The starting design was a nanobody, a single-domain antibody fragment, modelled against a DUF86 domain-containing protein from Pseudorhizobium. Every structure and every binding effect described here was computed by a model; none was measured in an experiment.

Target sequence: MNDRLQLYLEQMEKAAREACEFTHGRDYEAFINDTRTQKAVGMTLIILGEGVTRLERDYPAVVRDHPEIEWQQIIGMRDRAARGYLTLDMNIIWETVQSSIPDLLDRLQTLRHWRRQGE
Starting design: EVQLVESGGGLVQAGDSLRLSCTASGRTISTKAVAWFRQAPGKEREFVSVIHNSHGSTDYADSVRGRFSISADSAKNTVYLQMNSLKPEDTAVYYCAVSGPFRTGPRNSEERYGHWGQGTQVTVSS

Predicted complex (target, then binder):
């Protein structure tokens, strides 16, 4: 089994889980008024996007074989955050954490299980 | 896979009201942004309104602010556009669109939205 591939996927999953953990128990109004949490979430999304960039570089077949994950959009999100955090729309970041991240976590778990079993 | 079906379009007189509906199937829209865009003949498609279902905030293009109202019924997986005080310049095909995963572009940009309905015609005669 490819331990490096599993490590990359685990690191991406960890970053995604941290975004959920940092917003757990908060509503939108708490989030939009909490600059520290906004920055912490922003960093987890940058780390996630960097993980996708590494995965695409080192395991392009995995990226190609799993188009159900929006890999290029995740990279684009990181690029927006890295170019200018202050230009991020926190309404959209909130939605990403509430909708896109949970879906990604489910897909990453399935992908890791499948790849661990040799497929 | 999400599918979006618009309804409620038609021919009306200036000053009338119409209510458009956008019903999603296949996936819930309860945490996604849903927007209306419109395209008049010979013009580029333009942003009309958005509701951010993850928390309920809304936004509108300046040309419709105060006349149009967007709302959602998450139990019915449906978003509505109430269009009041309609004008001939509101004549267009109206499209609903739902935000795609990790699409973090501007809320009024088409690139934000990953799935689009087929459109419903609204015609406002003078």
């Amino acid at each position: 089994m490819n331990d490096r591939l599993q490590l990359y996927l685990e690191q991406m999953e960890k970053a995604a889980r941290e975004a959920c953990e940092f917003t757990h128990g908060r509503d939108y109004e708490a989030f939009i008024n909490d600059t520290r949490t906004q920055k912490a979430v922003g960093m987890t999304l940058i780390i996630l996007g960097e993980g996708v960039t590494r995965l695409e570089r080192d395991y392009p077949a995995v990226v190609r074989d799993h188009p159900e994950i929006e890999w290029q959009q995740i990279i684009g999100m990181r690029d927006r955050a890295a170019r200018g955090y202050l230009t991020l729309d926190m309404n959209i970041i909130w939605e990403t954490v509430q909708s896109s991240i949970p879906d990604l976590l489910d897909r990453l778990q399935t992908l890791r299980h499948w790849r661990r079993q040799g497929e | 896979e999400v599918q979006l079906v618009e309804s409620g379009g038609g021919l009306v007189q200036a000053g009338d009201s119409l209510r458009l509906s956008c019903t999603a199937s296949g996936r819930t829209i309860s945490t996604k942004a849903v927007a209306w865009f419109r395209q008049a003949p010979g013009k580029e498609r333009e942003f009309v309104s958005v509701i951010h279902n993850s928390h309920g905030s809304t936004d509108y293009a300046d040309s419709v602010r105060g006349r149009f109202s967007i709302s959602a019924d998450s139990a019915k997986n449906t978003v509505y556009l109430q269009m009041n005080s309609l004008k001939p310049e509101d004549t267009a095909v109206y499209y609903c669109a739902v935000s795609g995963p990790f699409r973090t572009g501007p809320r009024n940009s088409e690139e934000r939205y990953g799935h689009w309905g087929q459109g419903t015609q609204v015609t406002v005669s003078s």

Residues are numbered sequentially along each chain, not by an antibody scheme. The binder sat on a largely helical face of the target, using all three of its variable loops. At the centre was F102, in CDR3, which packed against the target's Q73, I74, M77, T96, S100, I101 and L104, while its backbone hydrogen-bonded to S100. Around it the contacts were more polar. The target's E95 received a hydrogen bond from the backbone of A33 (CDR1), another from S99 (CDR3), and a salt bridge from R112 (CDR3), which also packed on I92. In CDR2, H55 lay against the target's Y28, N91 and W94 and hydrogen-bonded to N91. At the rim, the binder's P101 packed on E70 and its R103 on Q73. One feature looked awkward: the binder's R27 lay close to the target's R107, two like charges.

The first design carried two swaps, A33H in CDR1 and S99E in CDR3. Both old residues served the target's E95, A33 through its backbone and S99 through a hydrogen bond. The modelled interface deteriorated sharply, and the parent sequence stayed as it was. The model did not settle on a reliable placement for either new residue, so there were no contacts to compare. A likely factor is that E99 brought a negative charge towards the negative E95, but H33 arrived at the same time and its share cannot be separated.

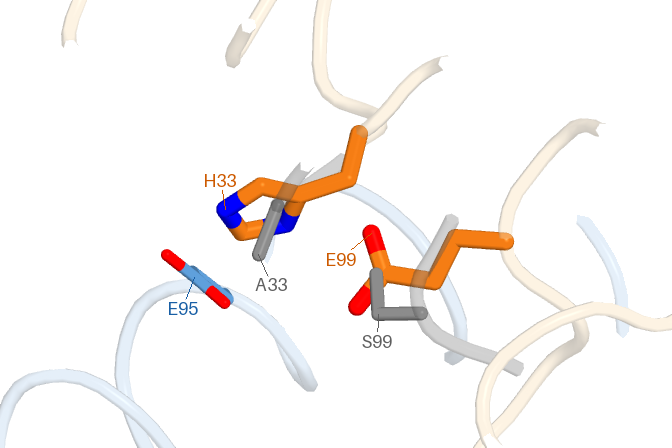
S99E and A33H beside the target's E95, with the old side chains in gray, the new ones in orange and the target in blue. Here and below, any dashes link polar atoms that lie close in one sampled model; the text goes by what most predictions agree on, which may be fewer bonds.

Next came F102Y, made on the unchanged starting design. F102 was the central aromatic of CDR3, packed among I74, M77, I101, L104 and their neighbours. The predicted effect was negative, plainly though not drastically, and F102 was kept. Y102 still packed on Q73, I74, M77, S100 and L104 and picked up E70, but it lost T96, I101 and the backbone hydrogen bond to S100. The ring was preserved, so the probable cost was the added polar hydroxyl in a mostly greasy patch.

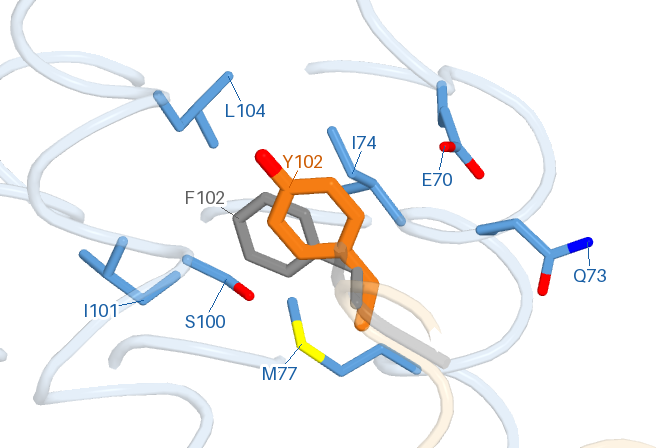
F102Y, shown with the target's E70, Q73, I74, M77, S100, I101 and L104.

The swap S57T followed, in CDR2. S57 had sat at the edge of the interface, with only marginal contact to the target's N91. Computed binding was essentially unchanged, and the parent sequence was retained. T57 did form a hydrogen bond to N91, yet the prediction gave it no net value. A polar contact at the margin may simply add little; the contacts do not settle the matter.

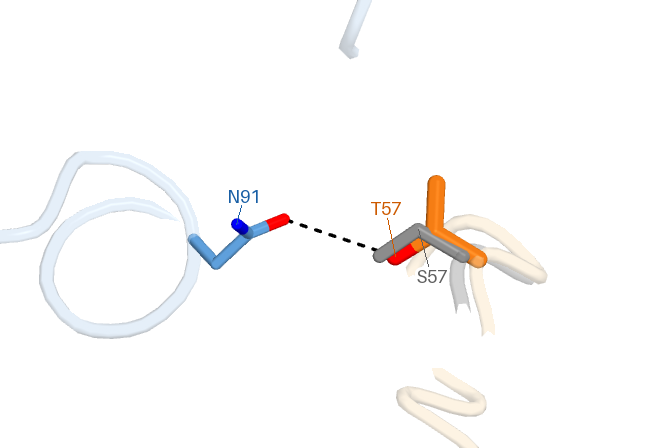
S57T, shown with the target's N91.

F102 was then changed again, this time as F102D, replacing the large aromatic with a small, charged side chain. The parent residue still had its full set of packing contacts and its backbone hydrogen bond to S100. The swap was expected to hurt badly, and it was not carried forward. No dependable position emerged for D102, so its contacts could not be read. A negative charge is poorly suited to surroundings that include I74, M77, I101 and L104, which probably explains much of the loss.

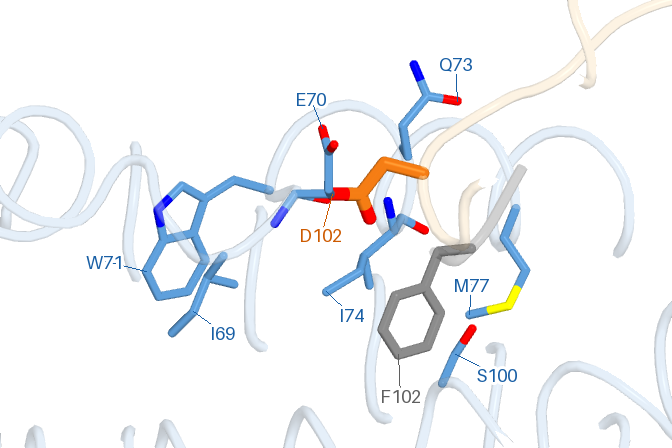
F102D, with the variant laid onto the earlier design's pose, near the target's I69, E70, W71, Q73, I74, M77 and S100.

The next design paired F102M with G105S, both in CDR3. F102 was the same central anchor; G105 made only slight contact with the target's R80 and I92. Computed binding went down by a large margin, leaving the parent sequence in place. Neither new residue was placed with confidence. Methionine is hydrophobic but has no aromatic ring, so greasiness alone may not have been enough at position 102. G105S came along with it, however, and could have contributed.

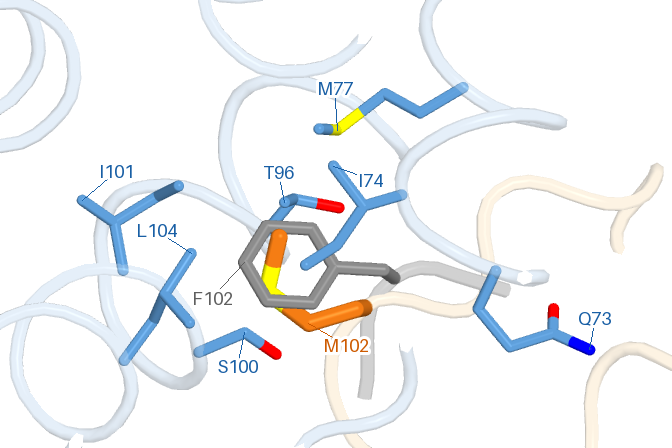
F102M, shown with the target's Q73, I74, M77, T96, S100, I101 and L104.

Two swaps were then made together, H52R in CDR2 and P101H in CDR3. H52 had scarcely met the target's E95, and P101 had packed on E70 alone. The modelled interface improved, by a clear step, and this design became the new parent sequence. R52 packed on N91. H101 made a backbone hydrogen bond to E70, hydrogen-bonded to S100 and packed on S100 and D103. Some contacts went the other way: K32 lost its hydrogen bond to S99, and H55 lost the one to N91. The likeliest gain was at 101, where a polar aromatic ring replaced a proline among polar and acidic target residues, though the pair was never split and R52 may have helped.

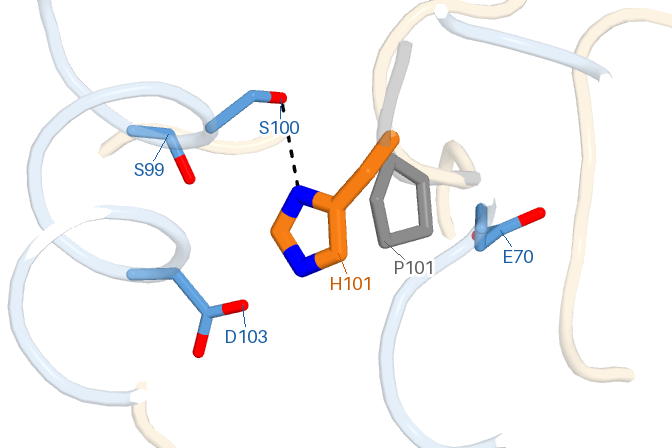
P101H, shown with the target's E70, S99, S100 and D103.

On this new parent, R103M was tried in CDR3. R103 now formed a salt bridge with the target's E70 and packed on Q73. The swap was predicted to hurt, and severely, so R103 stayed. M103 made only faint contact with Q73 and I92. Elsewhere, S54 no longer packed on E95, H55 no longer packed on N91, and H101 lost its backbone hydrogen bond to E70. The lost salt bridge is an obvious suspect, but a long hydrophobic side chain with little to pack against is another.

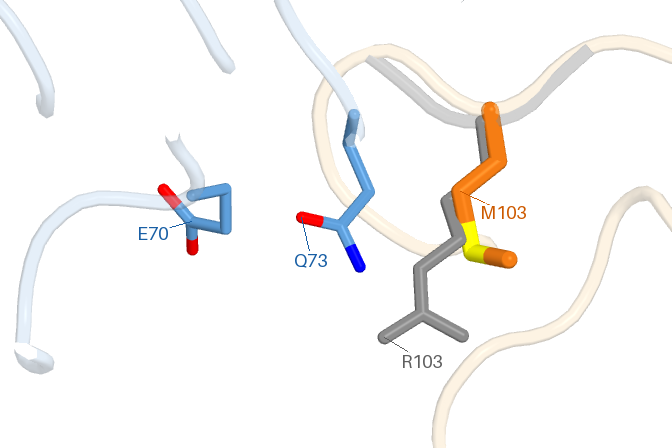
R103M, shown with the target's E70 and Q73.

The same position was tested with R103T, from the same parent. Again the salt bridge with E70 and the packing on Q73 were at stake. Computed binding went up, clearly, and T103 was carried forward. Threonine made only light contact with Q73, M77 and I92, and the H101 backbone hydrogen bond to E70 was lost here too. The contacts therefore do not explain the gain. They do show that losing the salt bridge cannot by itself account for the poor result with M103; perhaps a small, polar residue suits this edge better than a long, greasy one.

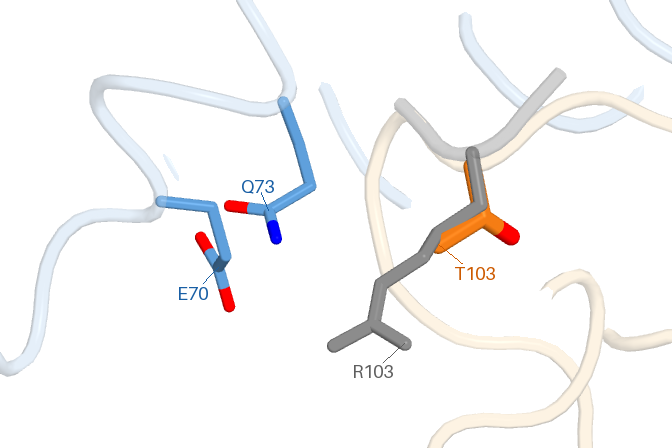
R103T, shown with the target's E70 and Q73.

With T103 in place, the next design combined K32R in CDR1 with H101T in CDR3. K32 had only grazed the target's E95, S99 and S100, while H101 packed on E70, S100 and D103 and hydrogen-bonded to S100. The modelled interface deteriorated heavily, and neither swap was kept. R32 actually gained a hydrogen bond to S99 and a salt bridge with D103. T101, by contrast, kept only its packing on S100, and S54 stopped packing on E95. The smaller threonine probably could not replace the reach of histidine, although the two swaps were not tested apart.

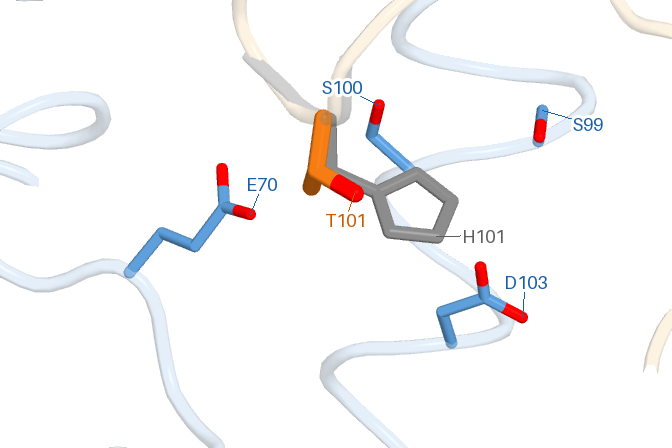
H101T, shown with the target's E70, S99, S100 and D103.

F102L came next. In this parent F102 also packed on the target's L48, in addition to its earlier partners, and kept its backbone hydrogen bond to S100. The swap was expected to hurt, again by a wide margin, and F102 was retained. L102 had no trustworthy placement. Leucine is hydrophobic but smaller and not aromatic, which suggests that this site needed the flat ring as well as the greasiness.

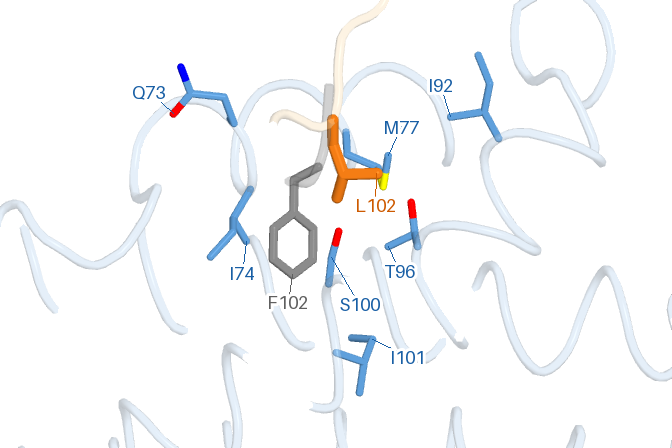
F102L, with the variant laid onto the earlier design's pose, near the target's Q73, I74, M77, I92, T96, S100 and I101.

Another pair followed in CDR3, S99T and R112K. Both parent residues addressed E95: S99 by a hydrogen bond, R112 by a salt bridge, with further packing on I92. The predicted effect was strongly negative, and the parent sequence did not change. T99 kept its hydrogen bond to E95, whereas K112 held no stable contact with the target. H101 gained hydrogen bonds to E70 and D103 but no longer packed on E70. Lysine keeps the positive charge but lacks arginine's broad, flat end group, so R112K was probably the costlier swap; the pair leaves that unproven.

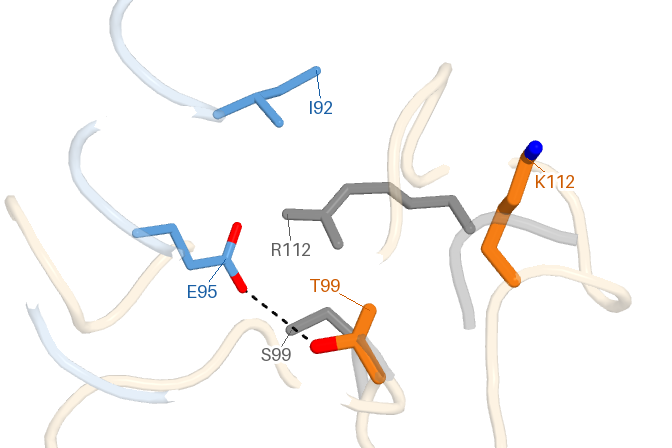
S99T and R112K, shown with the target's I92 and E95.

The swap H101F then put a second phenylalanine beside F102. H101 had been packing on E70, S100 and D103 and hydrogen-bonding to S100. Computed binding dropped steeply, and H101 was kept. F101 packed on E70, Q73, I74, M77 and S100, partly the territory of F102. The whole pose shifted: F102 moved towards L88, I92 and I93 and lost L48 and Q73, and S54 lost its backbone hydrogen bond to W94. A plausible reading is that the new hydrophobic ring competed with the central one for the same patch.

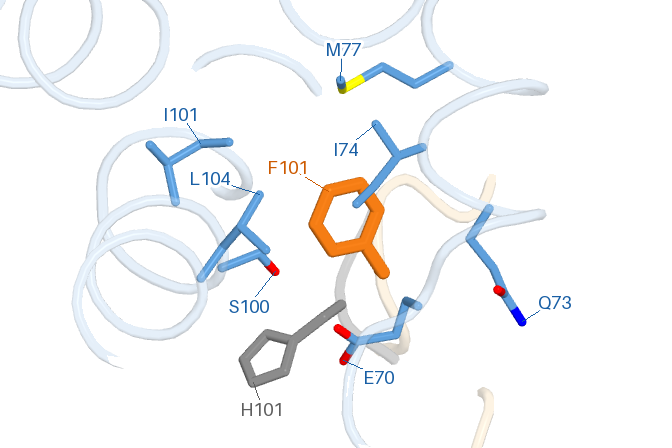
H101F, shown with the target's E70, Q73, I74, M77, S100, I101 and L104.

H55Y and G105W were introduced together, in CDR2 and CDR3. H55 packed on the target's Y28 and N91; G105 had slight contact with R80 and I92. The modelled interface became much worse, and the parent sequence stood. Neither new side chain was reliably placed. Both were bulkier than what they replaced, and crowding is a reasonable guess, particularly for tryptophan in place of glycine, but the design cannot say which mattered more.

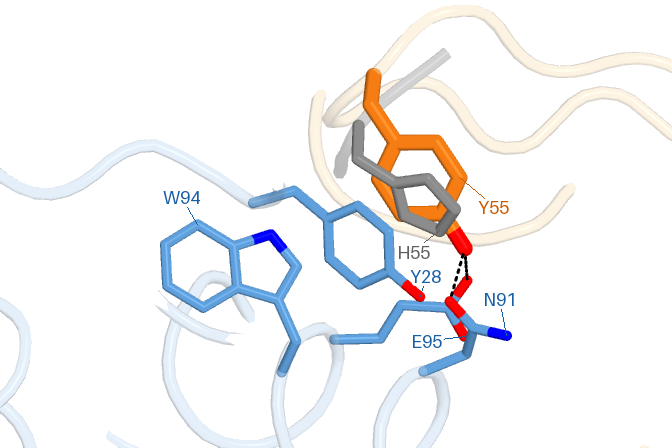
H55Y, shown with the target's Y28, N91, W94 and E95.

H55W tested position 55 by itself, with H55 still resting on Y28 and N91. This, too, was predicted to hurt greatly, and histidine remained. W55 found no dependable position. Since nothing else had changed, the loss belonged to this swap, and the larger, more hydrophobic ring was probably a poor fit for the space histidine had occupied.

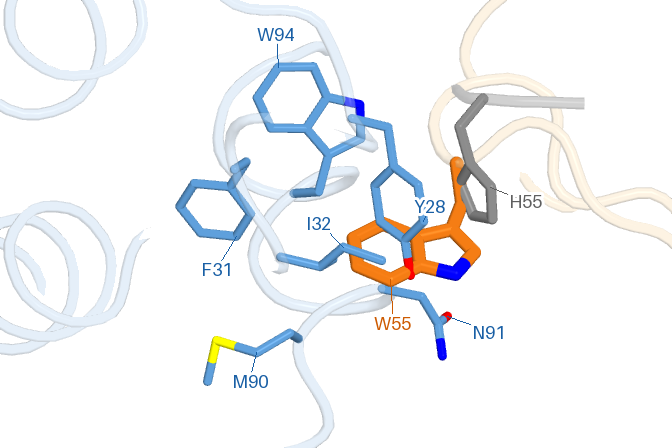
H55W, with the variant laid onto the earlier design's pose, near the target's Y28, F31, I32, M90, N91 and W94.

In the same loop, S54Y replaced a small residue that packed on E95 and whose backbone hydrogen-bonded to W94. The computed result was far poorer, and S54 was kept. Y54 itself gained contacts, packing on W94, E95 and Q98 and hydrogen-bonding to E95, while R52 formed a salt bridge with E95. But the pose shifted, and the hydrogen bonds from A33 and S99 to E95 and from H101 to S100 were lost. The bulky ring probably pushed the loop away from its earlier seat, costing more than it brought.

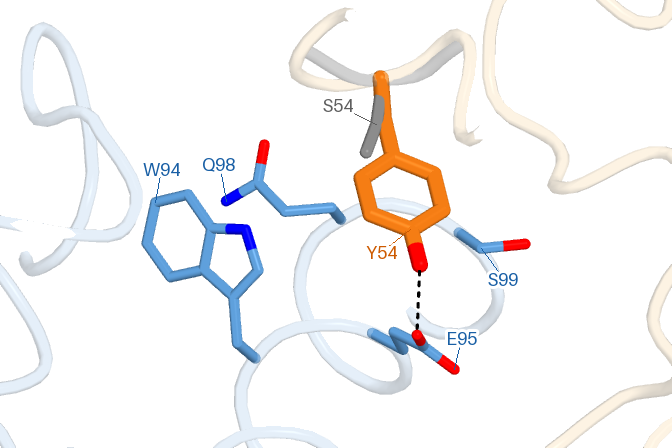
S54Y, with the old binder laid onto the new pose, shown with the target's W94, E95, Q98 and S99.

The best design overall was therefore the starting sequence with H52R, P101H and R103T, predicted to bind far better than the start. In its modelled pose, R27 also formed a salt bridge with the target's D103, though it remained near R107.

Best design: EVQLVESGGGLVQAGDSLRLSCTASGRTISTKAVAWFRQAPGKEREFVSVIRNSHGSTDYADSVRGRFSISADSAKNTVYLQMNSLKPEDTAVYYCAVSGHFTTGPRNSEERYGHWGQGTQVTVSS

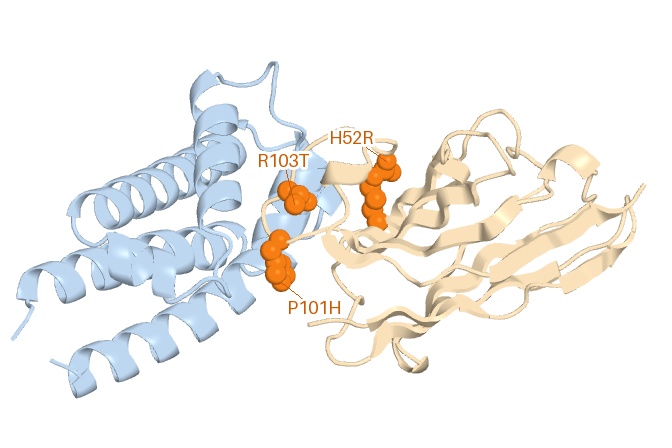
The whole final complex, with the target in pale blue, the binder in pale orange and the side chains that differ from the start as orange spheres.

For this target, the predictions favor a binder built around one phenylalanine, at 102, set into the patch formed by L48, I74, M77, I101 and L104. Tyrosine weakened it, leucine and aspartate were far worse, and methionine also failed, though alongside another swap. Around that anchor, the model favors polar partners for E95: the A33 backbone, S99, and an arginine at 112. Lysine there lost its contacts, in a design that also changed S99. At 101, histidine suited the polar and acidic surroundings of E70, S100 and D103; phenylalanine disturbed the pose, and threonine did poorly in a paired design. At 103, small, polar threonine was preferred to arginine, and methionine was much worse. CDR2 appears to want a small serine at 54 and a histidine at 55, with tryptophan at 55 and tyrosine at 54 best avoided. R52 arrived together with H101, so its own value remains open. The broader lesson is that a new contact is expected to help only if the rest of the interface keeps its place.